Nanobody design against an M50B-like peptidase

The surface that the nanobody covered on its target, an M50B-like peptidase from Pseudonocardiaceae, was made of helices and loops bearing a mixture of charged, aliphatic and aromatic side chains. All structures and binding outcomes described here were computed rather than measured.

Target sequence: MATDPEIAFNRLITAHHEAGHAIAHLVAGGRVQSVKIISTYHGVMTPREHEPAPDNVLGWLVMILAGHEAAARYVAKNGYGLGTARRLTRDGAASDLAGFRRFARGTGISEAHARREAARLVSRHWGRVHRAALRLDKAGRLSGSQL

Starting nanobody, numbered sequentially along the chain: QVQLVESGGGLVQAGGSLRLSCAVSGRTSDIGLVGWFRQAPGKEREFVAGINWINGYTYVADSAKGRFTISRDNAKNSVYLQMDSLKPEDTALYYCAALLSLNIEYLTRASGKLYWGQGTQVTVSS

All three complementarity-determining regions (CDRs) reached the target. In CDR1, Asp30 formed a salt bridge with target Arg87. CDR2 lay against target Asp4, Pro5, Glu6 and Tyr80, while CDR3 met target Glu6, Asn10, Tyr41, Val75, Leu88 and Asp91. Each round introduced substitutions into the template, meaning the best nanobody so far, and a variant replaced the template only if it ranked higher.

1. I31L left predicted binding about the same. In CDR1, Ile31 only grazed target Leu88, and leucine did likewise. Exchanging these hydrophobic isomers altered little at the interface, and the starting design remained the template.

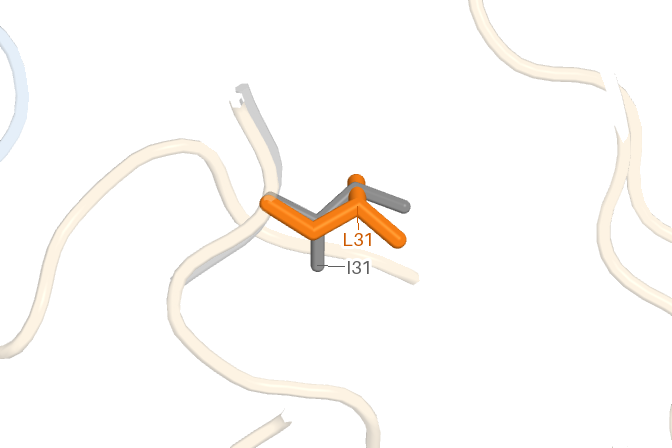
The I31L site, with the old side chain gray and the new one orange; target residues, blue in the close-ups, are too distant to appear here. In every panel, a dashed line is a polar contact in that particular model; the discussion ignores those that don't recur across predictions.

2. T58P also made no appreciable difference to the ranking. Thr58 in CDR2 had marginal contact with target Asp4, and proline brushed target Pro5 and Glu6 as well. The model apparently tolerated the backbone restriction of proline, but no firm contact resulted and the substitution was not kept.

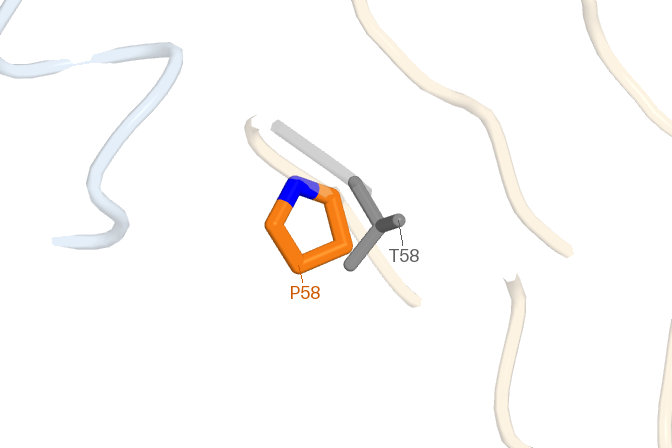
The T58P site, with no target residue near enough to be drawn.

3. G32L caused a large predicted loss. Gly32 in CDR1 lay just within reach of target Leu88, whereas the leucine variant could not be placed on the target with confidence. Glycine has no side chain, so leucine may have crowded the site or distorted the loop.

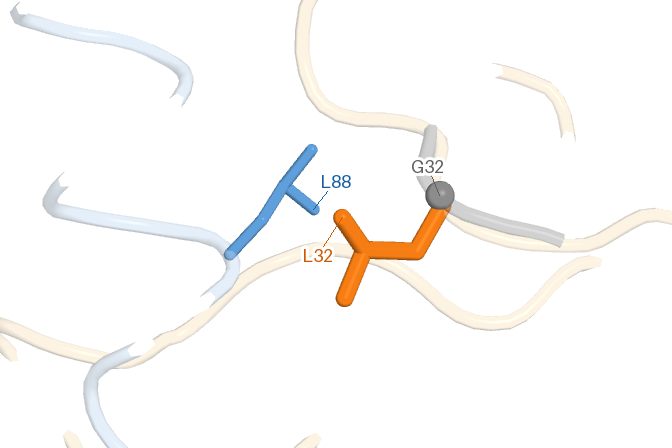
G32L laid onto the template's pose, beside target Leu88.

4. With Y57I+Y106F, predicted affinity was essentially unchanged. Ile57 in CDR2 rested against target Pro5 and Glu6, and Phe106 in CDR3 against target Asp91, as the tyrosines had. Neither the ring at position 57 nor the hydroxyl at 106 therefore seemed essential. The template stayed as it was.

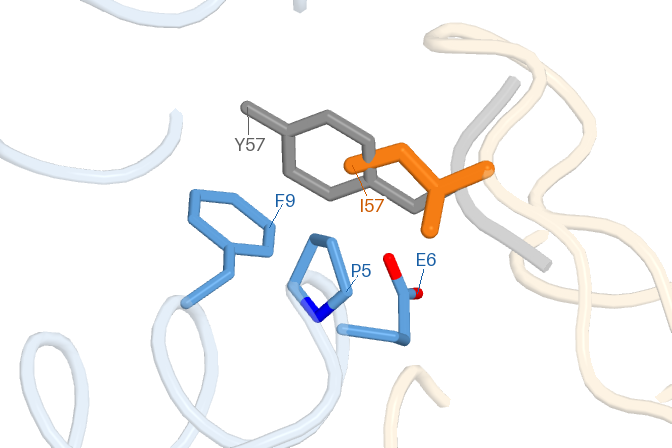
Y57I with target Pro5, Glu6 and Phe9.

5. G32I ranked far lower than the template. The glancing contact of Gly32 with target Leu88 gave way to a complex with no reliable geometry. Isoleucine branches closer to the backbone than leucine yet fared similarly, suggesting that this position had little room for either shape.

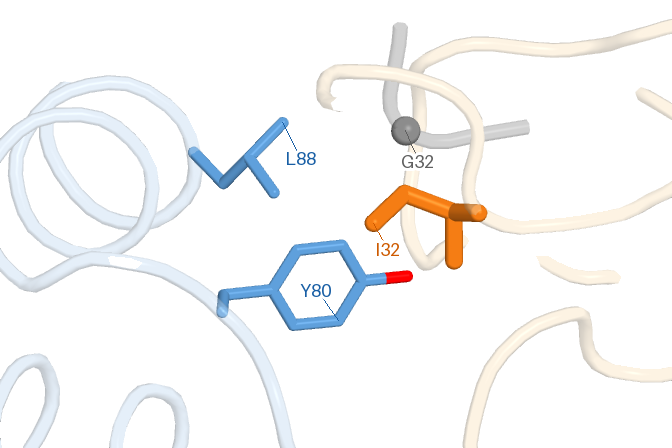
G32I with target Tyr80 and Leu88.

6. Y57N+Y106R produced a predicted gain and became the template. Asn57 preserved the packing against target Pro5 and Glu6, adding hydrogen bonds to the backbone of the former and to the latter residue. Arg106 stayed against target Asp91 and now formed a salt bridge with it. An amide donor and a positive charge both suit acidic surroundings, which plausibly explained the gain, although their separate contributions were unresolved.

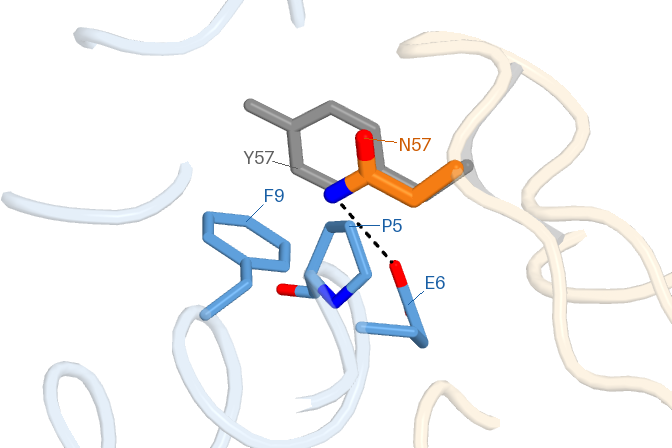
Y57N with target Pro5, Glu6 and Phe9.

7. After E105V, predicted binding was much weaker. Glu105 in CDR3 had lain against target Tyr41, and the valine variant had no dependable binding orientation. The short, branched side chain may have lacked the necessary reach or altered the loop, but that packing contact alone did not explain so large a loss.

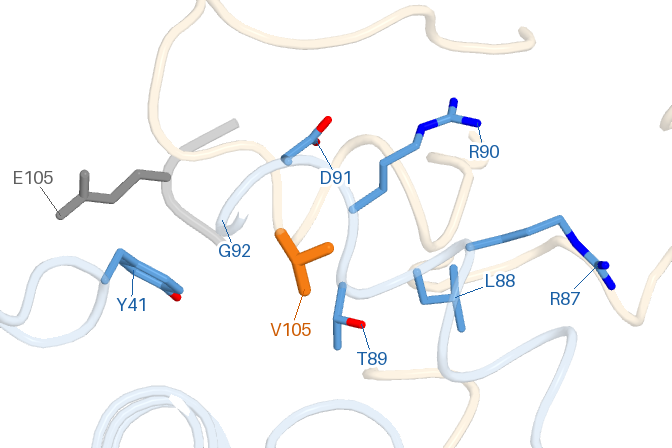
E105V laid onto the template's pose, with target Tyr41 and the stretch from Arg87 to Gly92.

8. N57Y+L102P sharply decreased predicted affinity. The variant could not be positioned reliably. Restoring Tyr57 removed the amide at a position that had hydrogen-bonded to target Pro5 and Glu6. Leu102 in CDR3 had packed against target Val75 and Leu88 while its backbone bonded to target Asn10. Proline lacks a backbone NH and the reach of leucine, so it could have disrupted this arrangement, though it was not tested alone.

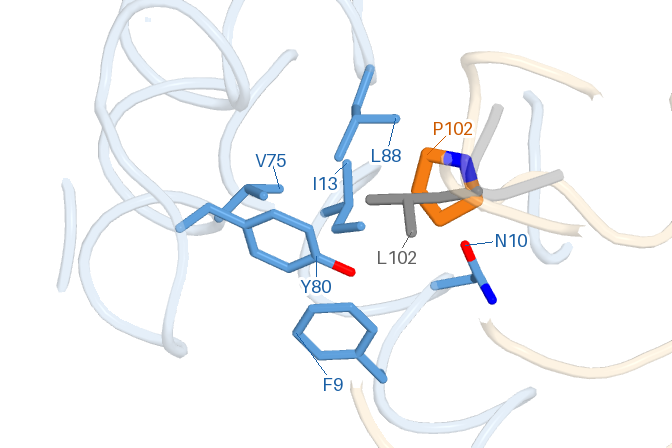
L102P among target Phe9, Asn10, Ile13, Val75, Tyr80 and Leu88.

9. S101V+N103W made the modelled interaction far weaker. In the template's CDR3, Ser101 hydrogen-bonded to target Asp91 and Asn103 lay against target Tyr41. Valine has no hydroxyl to offer a carboxylate, and tryptophan needs much more room than asparagine. Either change could have explained why no convincing complex emerged.

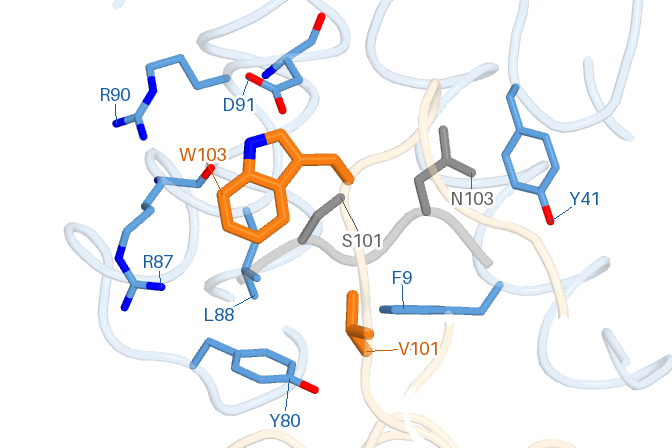
S101V+N103W with target residues including Tyr41, Leu88 and Asp91.

10. N55Y+N103R gave a large predicted loss. Asn55 in CDR2 had only skimmed target Glu6, Phe9 and Tyr80, while Asn103 had packed against target Tyr41. The variant's placement was uncertain. Together with round 9, this hinted that large side chains fitted poorly at position 103, but a second substitution confounded each test.

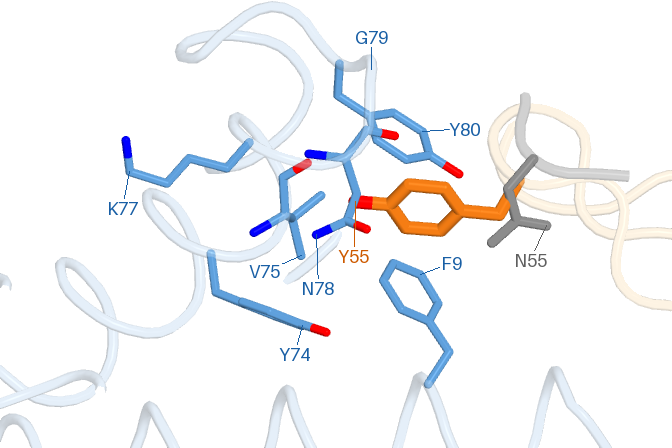
N55Y laid onto the template's pose, near target residues including Phe9, Val75 and Tyr80.

11. The G32S+Y59K variant ranked much lower. Gly32 had lightly touched target Tyr80 and Leu88, and Tyr59 in CDR2 had rested on target Asp4. Although lysine could in principle pair with that aspartate, no trustworthy binding geometry was found. Losing the aromatic ring, adding even a small side chain at position 32, or both may have been responsible.

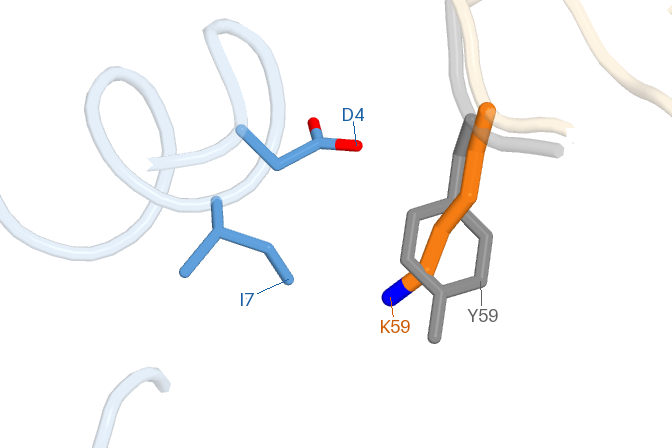
Y59K laid onto the template's pose, beside target Asp4 and Ile7.

12. Predicted affinity decreased steeply with N52W+N57D. In CDR2, Trp52 packed against target Glu6 and Phe9 but lacked the hydrogen bonds that Asn52 had made to target Glu6 and Tyr80. Asp57 lost the hydrogen bonds of Asn57 and scarcely reached target Glu6, as might be expected of like charges. New packing of binder Tyr59 on target Glu6, and of binder Leu102 on target Phe9, evidently did not compensate.

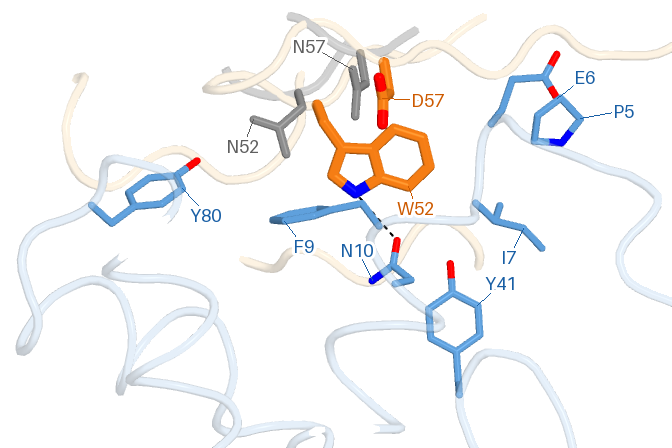
N52W+N57D with target residues including Pro5, Glu6, Phe9 and Tyr80.

13. N52R made the modelled interaction far stronger and joined Asn57 and Arg106 in the template. Arg52 exchanged the hydrogen bonds to target Glu6 and Tyr80 for a salt bridge with Glu6 and packing against target Phe9. Its charged tip and long stem probably suited this pairing of an acid and a ring. Elsewhere, binder Tyr59 gained packing on target Ile7, and binder Leu102 gained packing on target Ile13 and a backbone-to-backbone hydrogen bond with target Leu88. These additions apparently outweighed the loss of binder Asn57's contacts with target Pro5 and of binder Ile104's backbone hydrogen bond to target Tyr41.

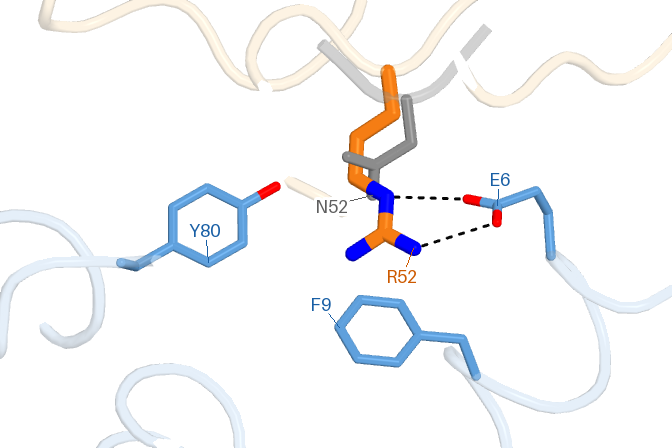
N52R with target Glu6, Phe9 and Tyr80.

14. R52G+R106Y ranked far below the new template. Gly52 hardly reached target Glu6, and Tyr106 packed against target Asp91 without a salt bridge. Binder Ile104 also lost its contacts with target Ile7 and Asn10. Binder Leu33 and Asn55 picked up contacts with target Glu6, and binder Asn57 with target Pro5, but these neutral interactions seemed a poor replacement for charge pairing.

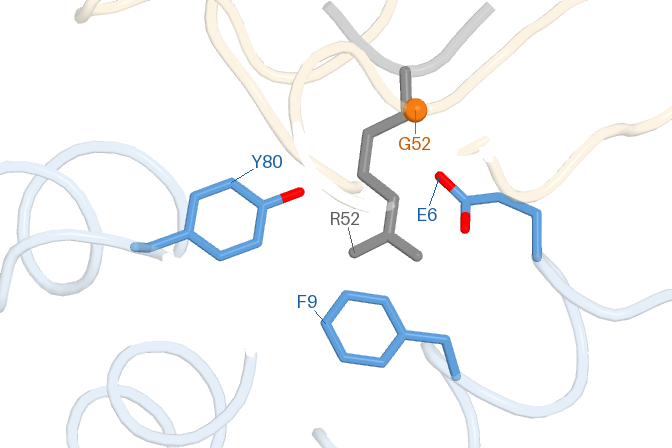
R52G with target Glu6, Phe9 and Tyr80.

15. With L102G+E105G, predicted binding was much weaker. Leu102 had nestled among target Ile13, Val75, Tyr80 and Leu88, and Glu105 had lain against target Tyr41. The glycines removed both side chains and probably made CDR3 more flexible, either of which could have left the variant without a well-defined position on the target.

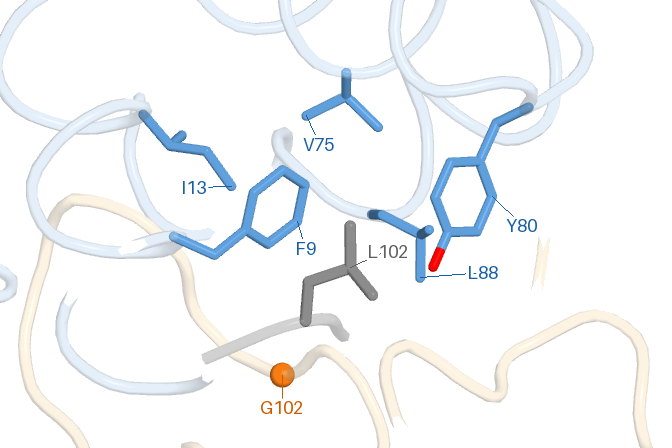
L102G among target Phe9, Ile13, Val75, Tyr80 and Leu88.

16. I54E+Y59R led to a large predicted loss. In CDR2, Ile54 had packed against target Tyr80, and Tyr59 against target Asp4 and Ile7. The variant yielded no reliable complex. Both substitutions put charge where nonpolar surfaces had met, which may have been costly because charged groups resist giving up their surrounding water.

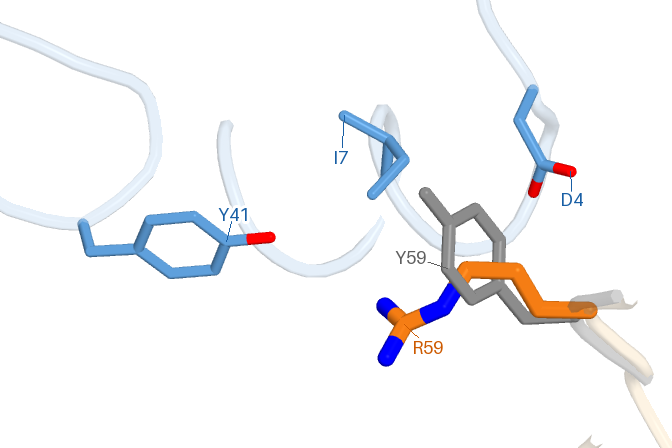
Y59R laid onto the template's pose, with target Asp4, Ile7 and Tyr41.

17. L102H+I104V greatly decreased predicted affinity. Histidine brought a polar ring to the position that faced target Ile13, Val75, Tyr80 and Leu88. Valine shortened Ile104, which had packed against target Glu6, Ile7, Asn10 and Tyr41. Poorer hydrophobic fit was a plausible cause, but the variant could not be confidently placed, and neither substitution was isolated.

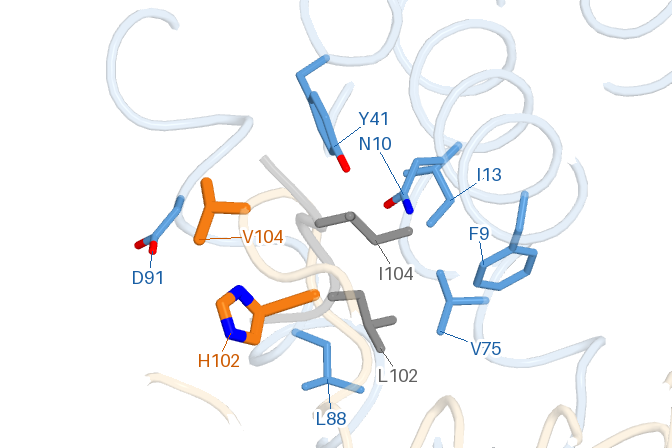
L102H+I104V with target residues including Asn10, Ile13, Tyr41, Val75 and Leu88.

18. I54G left the modelled interaction far weaker. Gly54 retained only a trace of the contact that isoleucine had made with target Tyr80, and binder Leu102 lost its own packing on that residue. Ile54 thus appeared to support a hydrophobic cluster in which CDR2 and CDR3 met around the target's tyrosine.

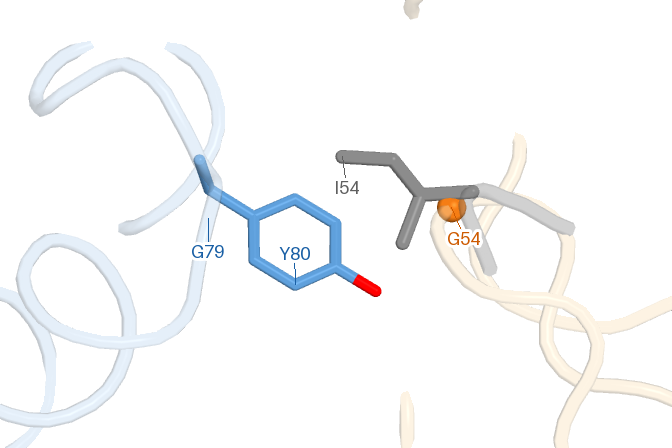
I54G with target Gly79 and Tyr80.

The best design was the template from round 13, which carried N52R+Y57N+Y106R and ranked far higher than the starting nanobody, with a confidently predicted interface.

Final sequence: QVQLVESGGGLVQAGGSLRLSCAVSGRTSDIGLVGWFRQAPGKEREFVAGIRWINGNTYVADSAKGRFTISRDNAKNSVYLQMDSLKPEDTALYYCAALLSLNIERLTRASGKLYWGQGTQVTVSS

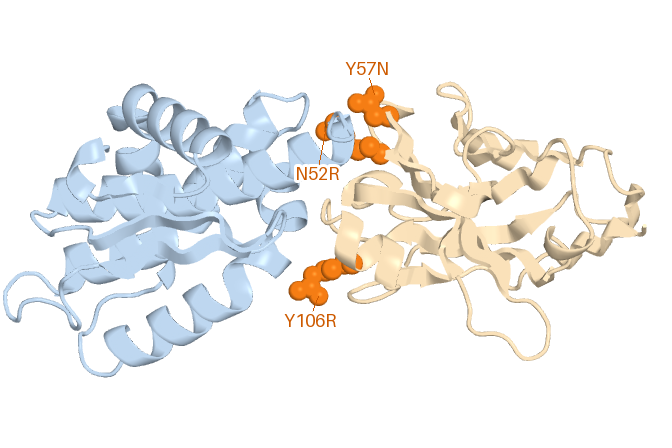
The whole final complex, with the target pale blue, the nanobody pale orange and the side chains that differ from the start as orange spheres.

Against this target, the predictions favored positive charges placed at particular acids, alongside close hydrophobic packing. The clearest case was binder Arg52, which paired with target Glu6 and lay against target Phe9. Binder Arg106 at target Asp91 and a neutral, hydrogen-bonding Asn57 at target Glu6 were favored as a pair. The packing rested on aliphatic binder side chains: Ile54 against target Tyr80, Leu102 among target Ile13, Val75, Tyr80 and Leu88, and Ile104 beside target Ile7 and Tyr41. The backbones at binder positions 102 and 104 also hydrogen-bonded to target Asn10. Around these, the favored design retained Asp30 for target Arg87, Tyr59 for target Asp4 and Ile7, Ser101 for target Asp91, and Asn103 and Glu105 for target Tyr41.

On the evidence of single substitutions, the predictions favored avoiding bulk at binder position 32, glycine at 54 and valine at 105. Paired substitutions argued less directly against an acid at 57, large side chains at 103, replacement of Leu102, and charge at 54 or 59, even though position 59 faced an aspartate on the target.